User: The target is a bacterial type II toxin-antitoxin system RelE/ParE family toxin: MKAKPVIPRVLANQDVEAAVDYYLSEDAEQAALGFVDALEKAYAHIARHPASGSSRYVHELDLPGLHCWPLKRYPYLVFYVERDDHIDVWRVLHGMNDIPSWMQAGEGTPH

The starting binder is a nanobody, numbered sequentially along its chain: QVQLQESGGGLVQAGGSLRLSCAASGHTLRVFVMGWFRQAPGKEREFVGAIRWSSGSTSYADSVKDRFTISRDNAKNTVYLEMNNLKPEDTAVYYCAASTTVSTAAFKAEYYDYWGQGTQVTVSS

In silico complex, binder last:
Amino acid sequence: MKAKPVIPRVLANQDVEAAVDYYLSEDAEQAALGFVDALEKAYAHIARHPASGSSRYVHELDLPGLHCWPLKRYPYLVFYVERDDHIDVWRVLHGMNDIPSWMQAGEGTPH
Amino acid sequence: QVQLQESGGGLVQAGGSLRLSCAASGHTLRVFVMGWFRQAPGKEREFVGAIRWSSGSTSYADSVKDRFTISRDNAKNTVYLEMNNLKPEDTAVYYCAASTTVSTAAFKAEYYDYWGQGTQVTVSS
């Protein structure tokens, strides 16, 4: 199966920016680099195996086709939907957040 | 707020080698992917290759695979394109590009937010 390009939405990019800003503000440059590396690896996995993600939140959020995939060693989840020609990444949220609330708010301010 | 400057272009005979440099300055801690593109006269801009900032992982267009190598010097915020076994069809203006977005679509020009001015590479027969 050919990999589909992973294309994050503006809100997903904002989620990532906020996470990186958090680690940098804590003088944790290595953690910020590790977070980005973990995210790149998660995106690469999702690109090849979009169906492997958990559909755990479909019922709770009433969002058919929504999957999530965790970052290795970081407490973040990538939320995405497979489209015909790409993987549509909606959010990258901290797992300790109230996921239903954050998904409905439309803005990502992780922590 | 990222500035990119290519250098190292020039005239080279077929079969020869050339190394391009792309120096990044400004808010470089937010750069996640650096890419190389090229545009020959009368053609569309085409992807050459890219390097991921965090892992150092690289990808290349099929037309340049095994002849071109991308590397990065983290201390200098500089990305290199080592071009070997050059052919006349490699003649183009070469552009360095940077993205502050994490994506697997590094082969697409619209993924990149910042661009250099370009450097001319001419390969003579």
């Amino acid at each position: 199966m050919k990999a589909k390009p992973v294309i994050p939405r503006v809100l997903a990019n904002q989620d990532v920016e906020a996470a990186v800003d958090y680690y940098l503000s804590e003088d944790a440059e290595q953690a910020a680099l590790g977070f980005v590396d973990a995210l790149e690896k998660a995106y690469a996995h999702i690109a090849r195996h979009p169906a492997s993600g958990s559909s755990r939140y479909v019922h709770e959020l009433d969002l058919p086709g929504l999957h999530c995939w965790p970052l290795k060693r970081y407490p973040y989840l990538v939320f995405y939907v497979e489209r015909d020609d790409h993987i549509d990444v909606w959010r990258v949220l901290h797992g300790m957040n109230d996921i239903p609330s954050w998904m409905q708010a439309g803005e990502g301010t992780p922590h | 707020q990222v500035q990119l400057q290519e250098s190292g272009g020039g005239l080279v005979q077929a079969g020869g080698s050339l190394r391009l440099s792309c120096a990044a300055s400004g808010h470089t801690l937010r750069v996640f992917v650096m890419g190389w593109f090229r545009q020959a006269p009368g053609k569309e801009r085409e992807f050459v290759g890219a390097i991921r900032w965090s892992s150092g992982s690289t990808s290349y267009a099929d037309s340049v695979k095994d002849r071109f190598t991308i590397s990065r010097d983290n201390a200098k915020n500089t990305v290199y394109l080592e071009m070997n076994n050059l052919k006349p069809e490699d003649t183009a203006v070469y552009y360095c590009a940077a993205s502050t977005t994490v994506s697997t679509a590094a082969f697409k020009a619209e993924y990149y937010d910042y661009w250099g001015q370009g450097t001319q590479v001419t390969v003579s027969s």

Where does it sit?

Expert: On the target, it covers helices bearing acidic E17, D21 and E40 beside nonpolar V20, V36, L39 and Y43, plus a strand running from V6 to P8. All structures and binding effects here are computed, not measured.

User: What does F32Y+R52Q+S54V do to the nanobody?

Expert: It ranks better and becomes the best design so far. In CDR1, Y32 keeps phenylalanine's packing against target V36, and its hydroxyl allows a hydrogen bond to E17. In CDR2, Q52 only grazes target E40, where arginine packed. V54 trades a hydrogen bond with E40 for packing on target V36 and D37, while binder S55 picks up an E40 bond. No single mutation can be credited.

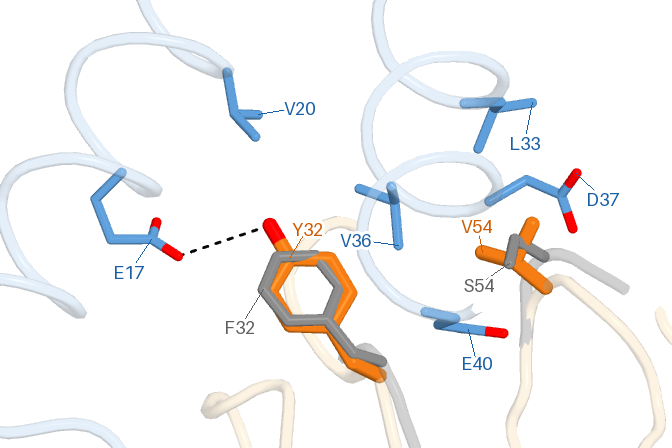
S54V and F32Y near target E17, V36 and E40, with old side chains gray, new ones orange and target residues blue. Here and below, any dashes link polar atoms that lie close in one sampled model; the discussion ignores those that don't recur across predictions.

User: Building on that, Y32R+F107L+Y111R?

Expert: This mutant ranks far worse, with no reliable placement. Arginine might seem suited to target E17, but Y32's ring also lay against V36. CDR3 additionally gives up the rings that met target P5 and I7.

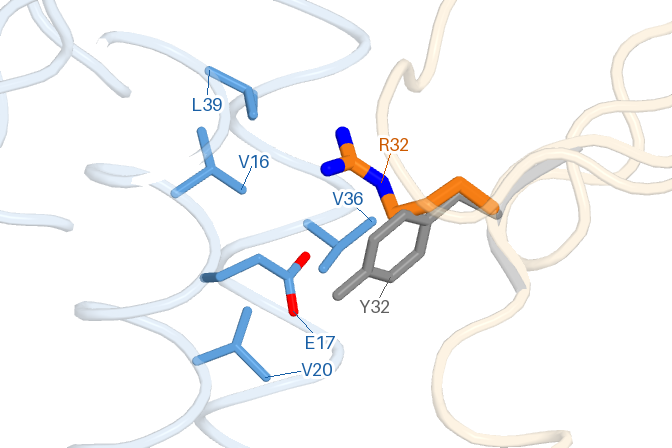
Y32R, overlaid on the earlier pose, near target E17 and V36.

User: And L29W+Y32L+T100K+V102F?

Expert: It is a far poorer predicted binder, and its position is uncertain. Leucine cannot make Y32's bond to target E17, and phenylalanine may crowd the spot where CDR3's V102 nestles against target L39, E40 and Y43.

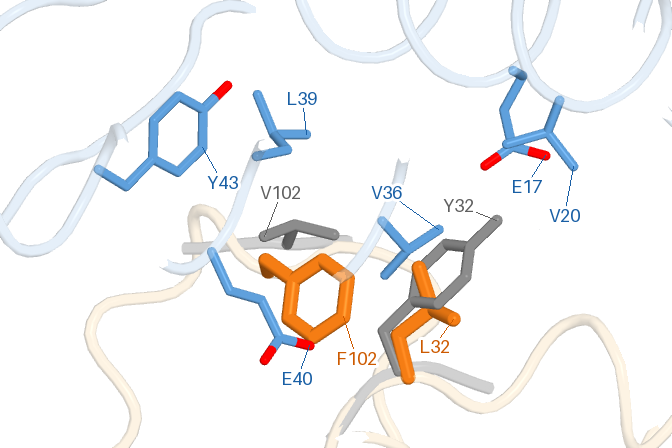
V102F and Y32L, overlaid on the earlier pose, near target E17, L39 and Y43.

User: What about L29P+R30G+K108R?

Expert: It comes out behind in the prediction. In CDR1, glycine removes R30's salt bridges to target E17 and D21 and its packing on V20, while proline drops the contact with target L24. Losing a positive charge beside two acids is a plausible cause.

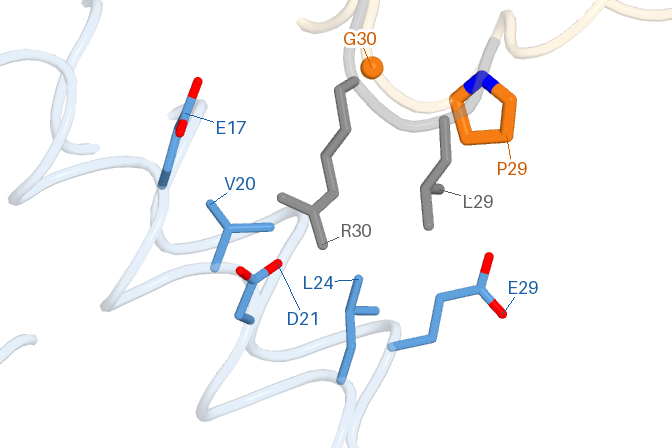
R30G and L29P near target E17, D21 and L24.

User: How does W53L+T100R+T101V+F107Y fare?

Expert: It outperforms in silico and is carried forward. In CDR3, V101 packs against target P8 and N13, which threonine only brushed, perhaps because a methyl suits that surface better than a hydroxyl. Binder S103 regains a backbone bond to target V6. R100 and Y107 touch the target only lightly, and L53 has no steady contact.

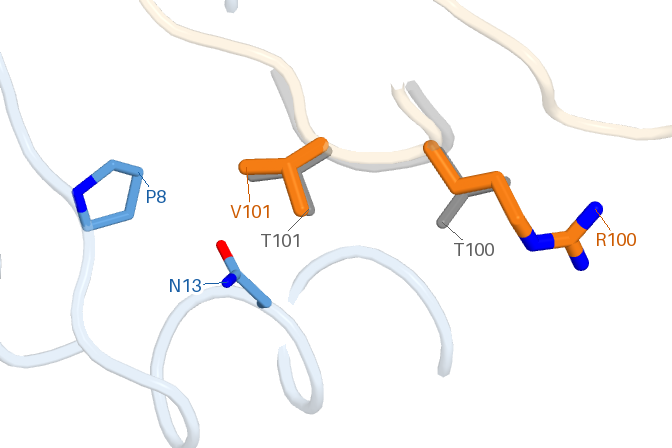
T101V and T100R near target P8 and N13.

User: Next, R30Q+Y32S+Y107F?

Expert: The mutant ranks far worse and finds no convincing pose. Neutral glutamine cannot form R30's salt bridges, and serine is probably too short to span target E17 and V36 as Y32 does.

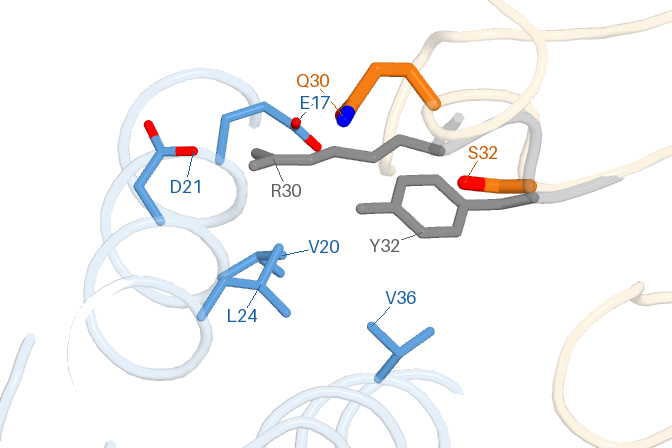
R30Q and Y32S, overlaid on the earlier pose, near target E17, D21 and V36.

User: What happens with R100K+V101Y+T104V+A105I?

Expert: It underperforms badly in silico. CDR3's T104 hydrogen-bonded to the target's V6 backbone and packed on V6 and Y43; valine, similarly shaped but lacking the hydroxyl, keeps none of this. Y101 meets target N13 but not P8. Binder R30 and Y32 also lose their bonds to target E17, suggesting the nanobody shifts.

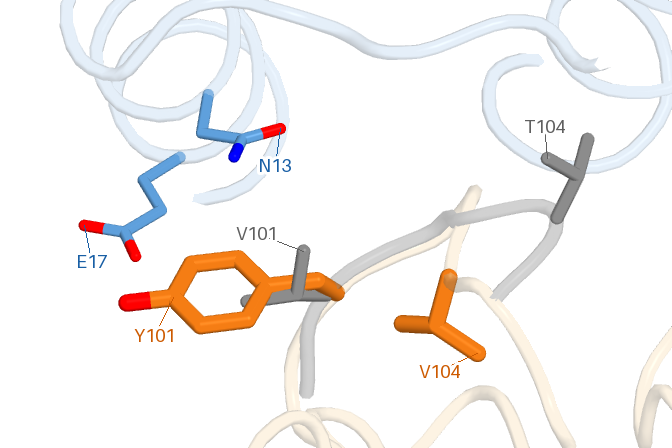
T104V and V101Y near target N13 and E17, with the old binder overlaid on the new pose.

User: And Q52H+V54Y+R100Y+V102W?

Expert: It falls far behind in the prediction, without a dependable pose. V54 fitted against target L33 and V36, and V102 against L39, E40 and Y43. Large rings may not fit there, though any of the mutations could contribute.

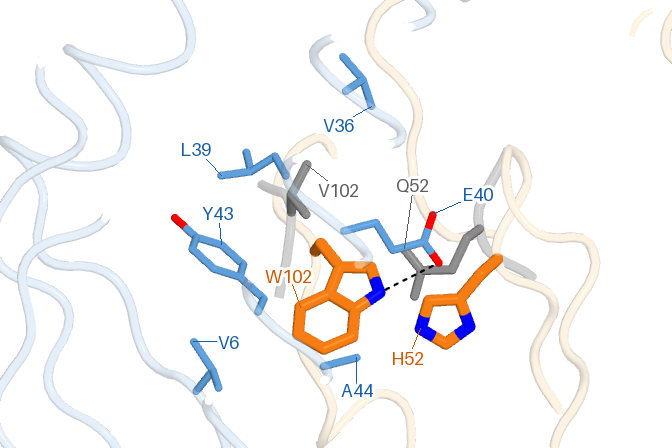
V102W and Q52H near target L39, E40 and Y43.

User: What about L29P+A106L+K108L?

Expert: This is a better predicted binder, and the new best design so far. None of the new residues steadily contacts the target, and K108 only skimmed target P5. Binder Y32 adds packing on target E17, but the contacts leave the gain largely unexplained. With L29P tolerated here, R30G looks the likelier cause of the earlier setback.

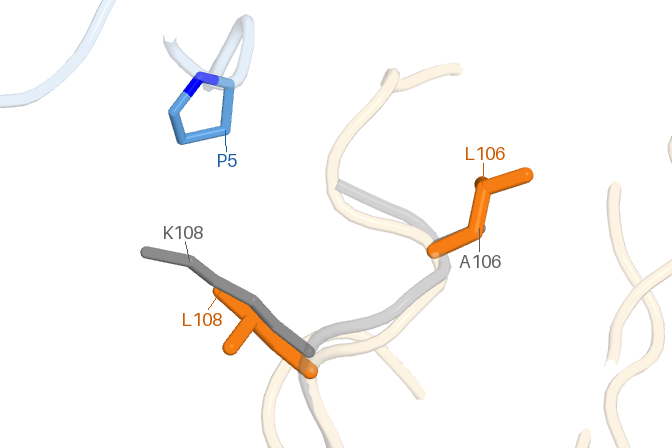
K108L and A106L near target P5.

User: From there, Y32P+S103D+Y107F?

Expert: It ranks far worse, with no trustworthy placement. Proline offers neither Y32's aromatic ring nor its hydroxyl. Aspartate puts a negative charge where S103 bonded to the target's V6 backbone, possibly facing a carbonyl oxygen.

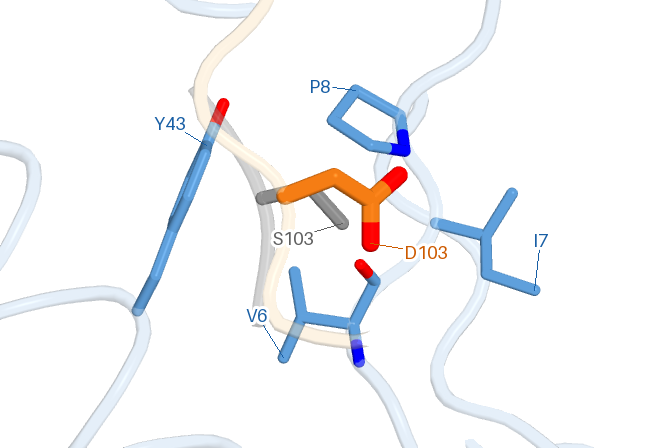
S103D, overlaid on the earlier pose, near target V6 and Y43.

User: How about Y32H+V101L+Y107D?

Expert: Predicted binding is far poorer. H32 rests on target V20 instead of bridging E17 and V36, and L101 keeps target N13 but loses P8. Binder R100 gains a salt bridge to target E17 as R30 loses its own, an exchange that apparently fails to compensate.

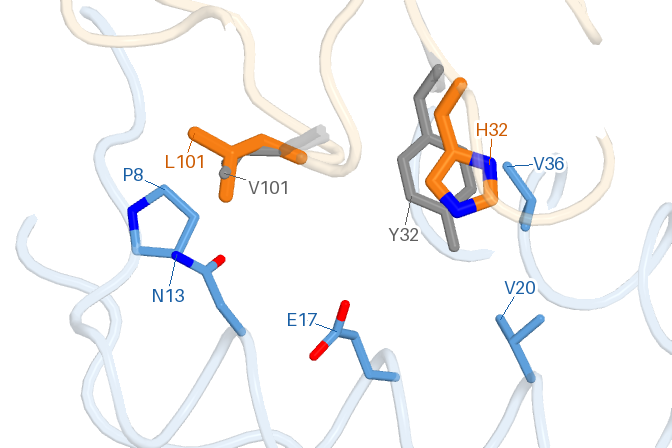
Y32H and V101L near target N13, E17 and V20.

User: And Y32N+R100Y+V102A+A105M?

Expert: It comes out far behind, and the prediction cannot settle on a pose. Asparagine lacks Y32's reach and broad face, while alanine probably underfills V102's place against target L39 and Y43.

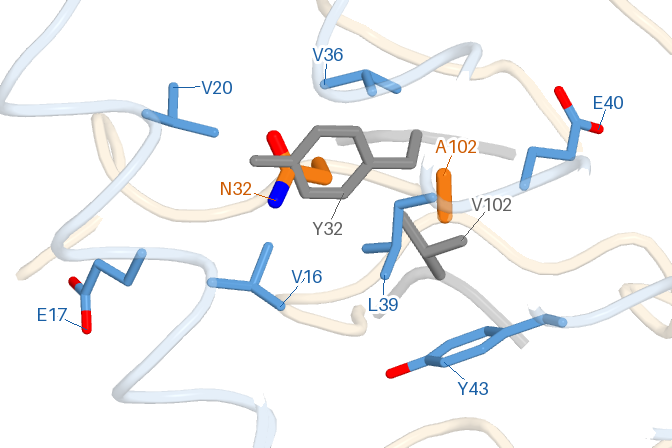
V102A and Y32N near target V36, L39 and Y43.

User: What does R30Y+Y32P+V102R+Y107F give?

Expert: A far poorer predicted binder, with no clear docking position. CDR1 gives up both side chains that bond to target E17, and R102 brings a long, charged group to a largely nonpolar patch.

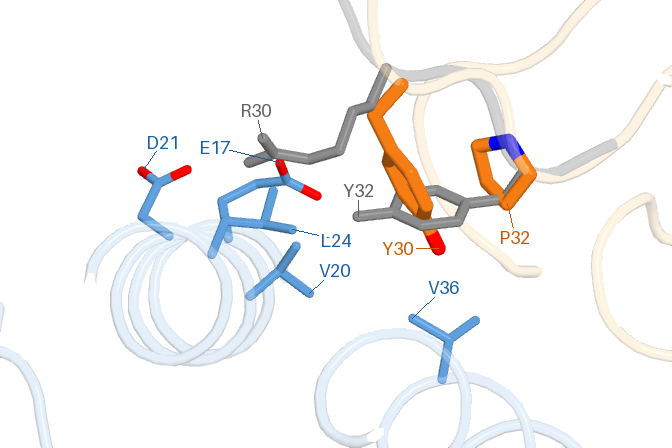
R30Y and Y32P, overlaid on the earlier pose, near target E17, D21 and V36.

User: What about R30G+Q52L+R100S+S103T?

Expert: It ranks worse. Glycine again forfeits the salt bridges to target E17 and D21. L52 still packs on target E40, although binder S55 loses its bond there, and T103 preserves the bond to target V6. The missing R30 is a likely contributor.

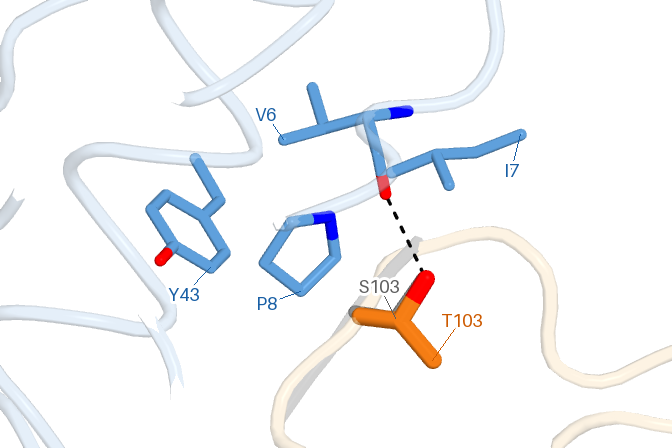
S103T near target V6 and Y43.

User: And R30N+Y32M+S55N+R100P?

Expert: This mutant underperforms by a wide margin in silico and lacks a credible pose. N30 has no charge for the target's acids, M32 has no hydroxyl for E17, and N55 may disturb serine's bond to target E40.

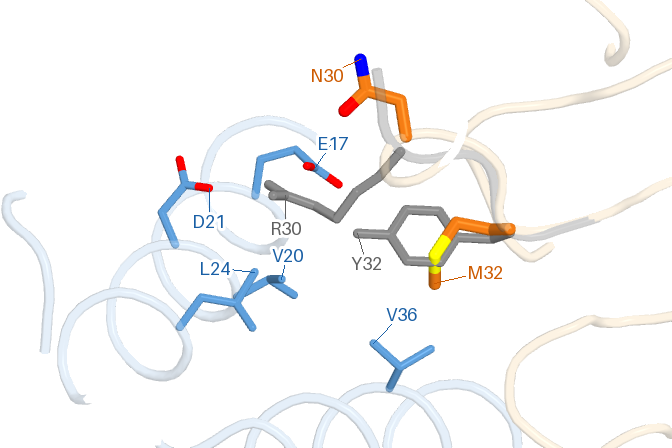
R30N and Y32M, overlaid on the earlier pose, near target E17, D21 and V36.

User: How does V33A+S103T+Y111V fare?

Expert: It comes out ahead in the prediction and is kept. T103 retains serine's hydrogen bond to the target's V6 backbone while adding a methyl. Binder positions 33 and 111 have no steady target contact before or after, so the contacts don't explain the improvement.

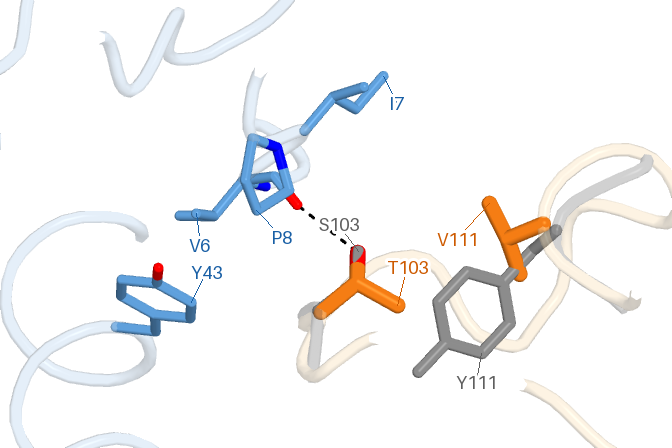
S103T and Y111V near target V6 and I7.

User: On that design, R30L+Y32H+Y107R+L108Y?

Expert: It ranks far worse. L30 loses the salt bridges, and H32 merely brushes target V36, with no bond to E17. New contacts, including Y108 against target P5 and R100's salt bridge to target E17, seem unable to replace them.

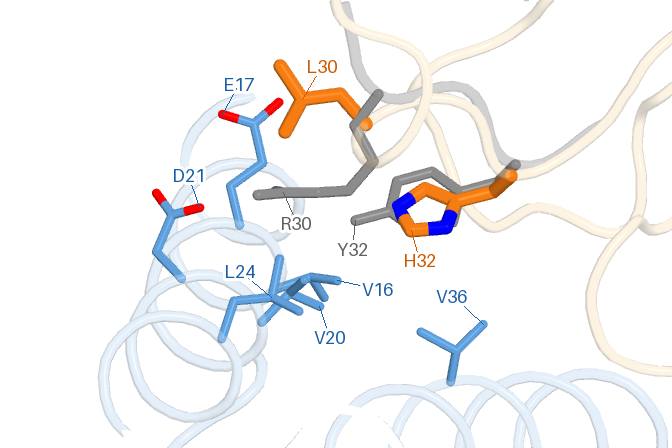
Y32H and R30L near target E17, D21 and V36.

User: Which design is best overall?

Expert: The one combining F32Y+R52Q+S54V, W53L+T100R+T101V+F107Y, L29P+A106L+K108L and V33A+S103T+Y111V. It ranks far better than the start, and its predicted interface is confident.

Its sequence is: QVQLQESGGGLVQAGGSLRLSCAASGHTPRVYAMGWFRQAPGKEREFVGAIQLVSGSTSYADSVKDRFTISRDNAKNTVYLEMNNLKPEDTAVYYCAASRVVTTALYLAEVYDYWGQGTQVTVSS

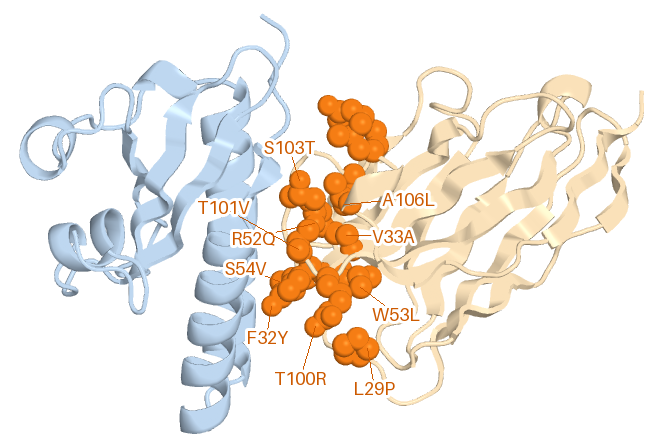
The final complex, target pale blue and binder pale orange, with side chains that differ from the start as orange spheres.

User: So what does this target want from a binder?

Expert: In CDR1, the predictions favor arginine at 30 for target E17 and D21, and tyrosine at 32 to bond with E17 while covering V36. In CDR2, they favor V54 against target L33, V36 and D37, with Q52 and S55 meeting E40. In CDR3, they favor compact valines at 101, by target N13, and at 102, against L39, E40 and Y43. Small hydroxyl-bearing residues at 103 and 104 hold the target's V6 backbone.

They disfavor neutralizing R30, replacing Y32, making V102 larger, smaller or charged, and removing the hydroxyls at 103 or 104. Because mutations always come in groups, these preferences are inferences rather than isolated effects.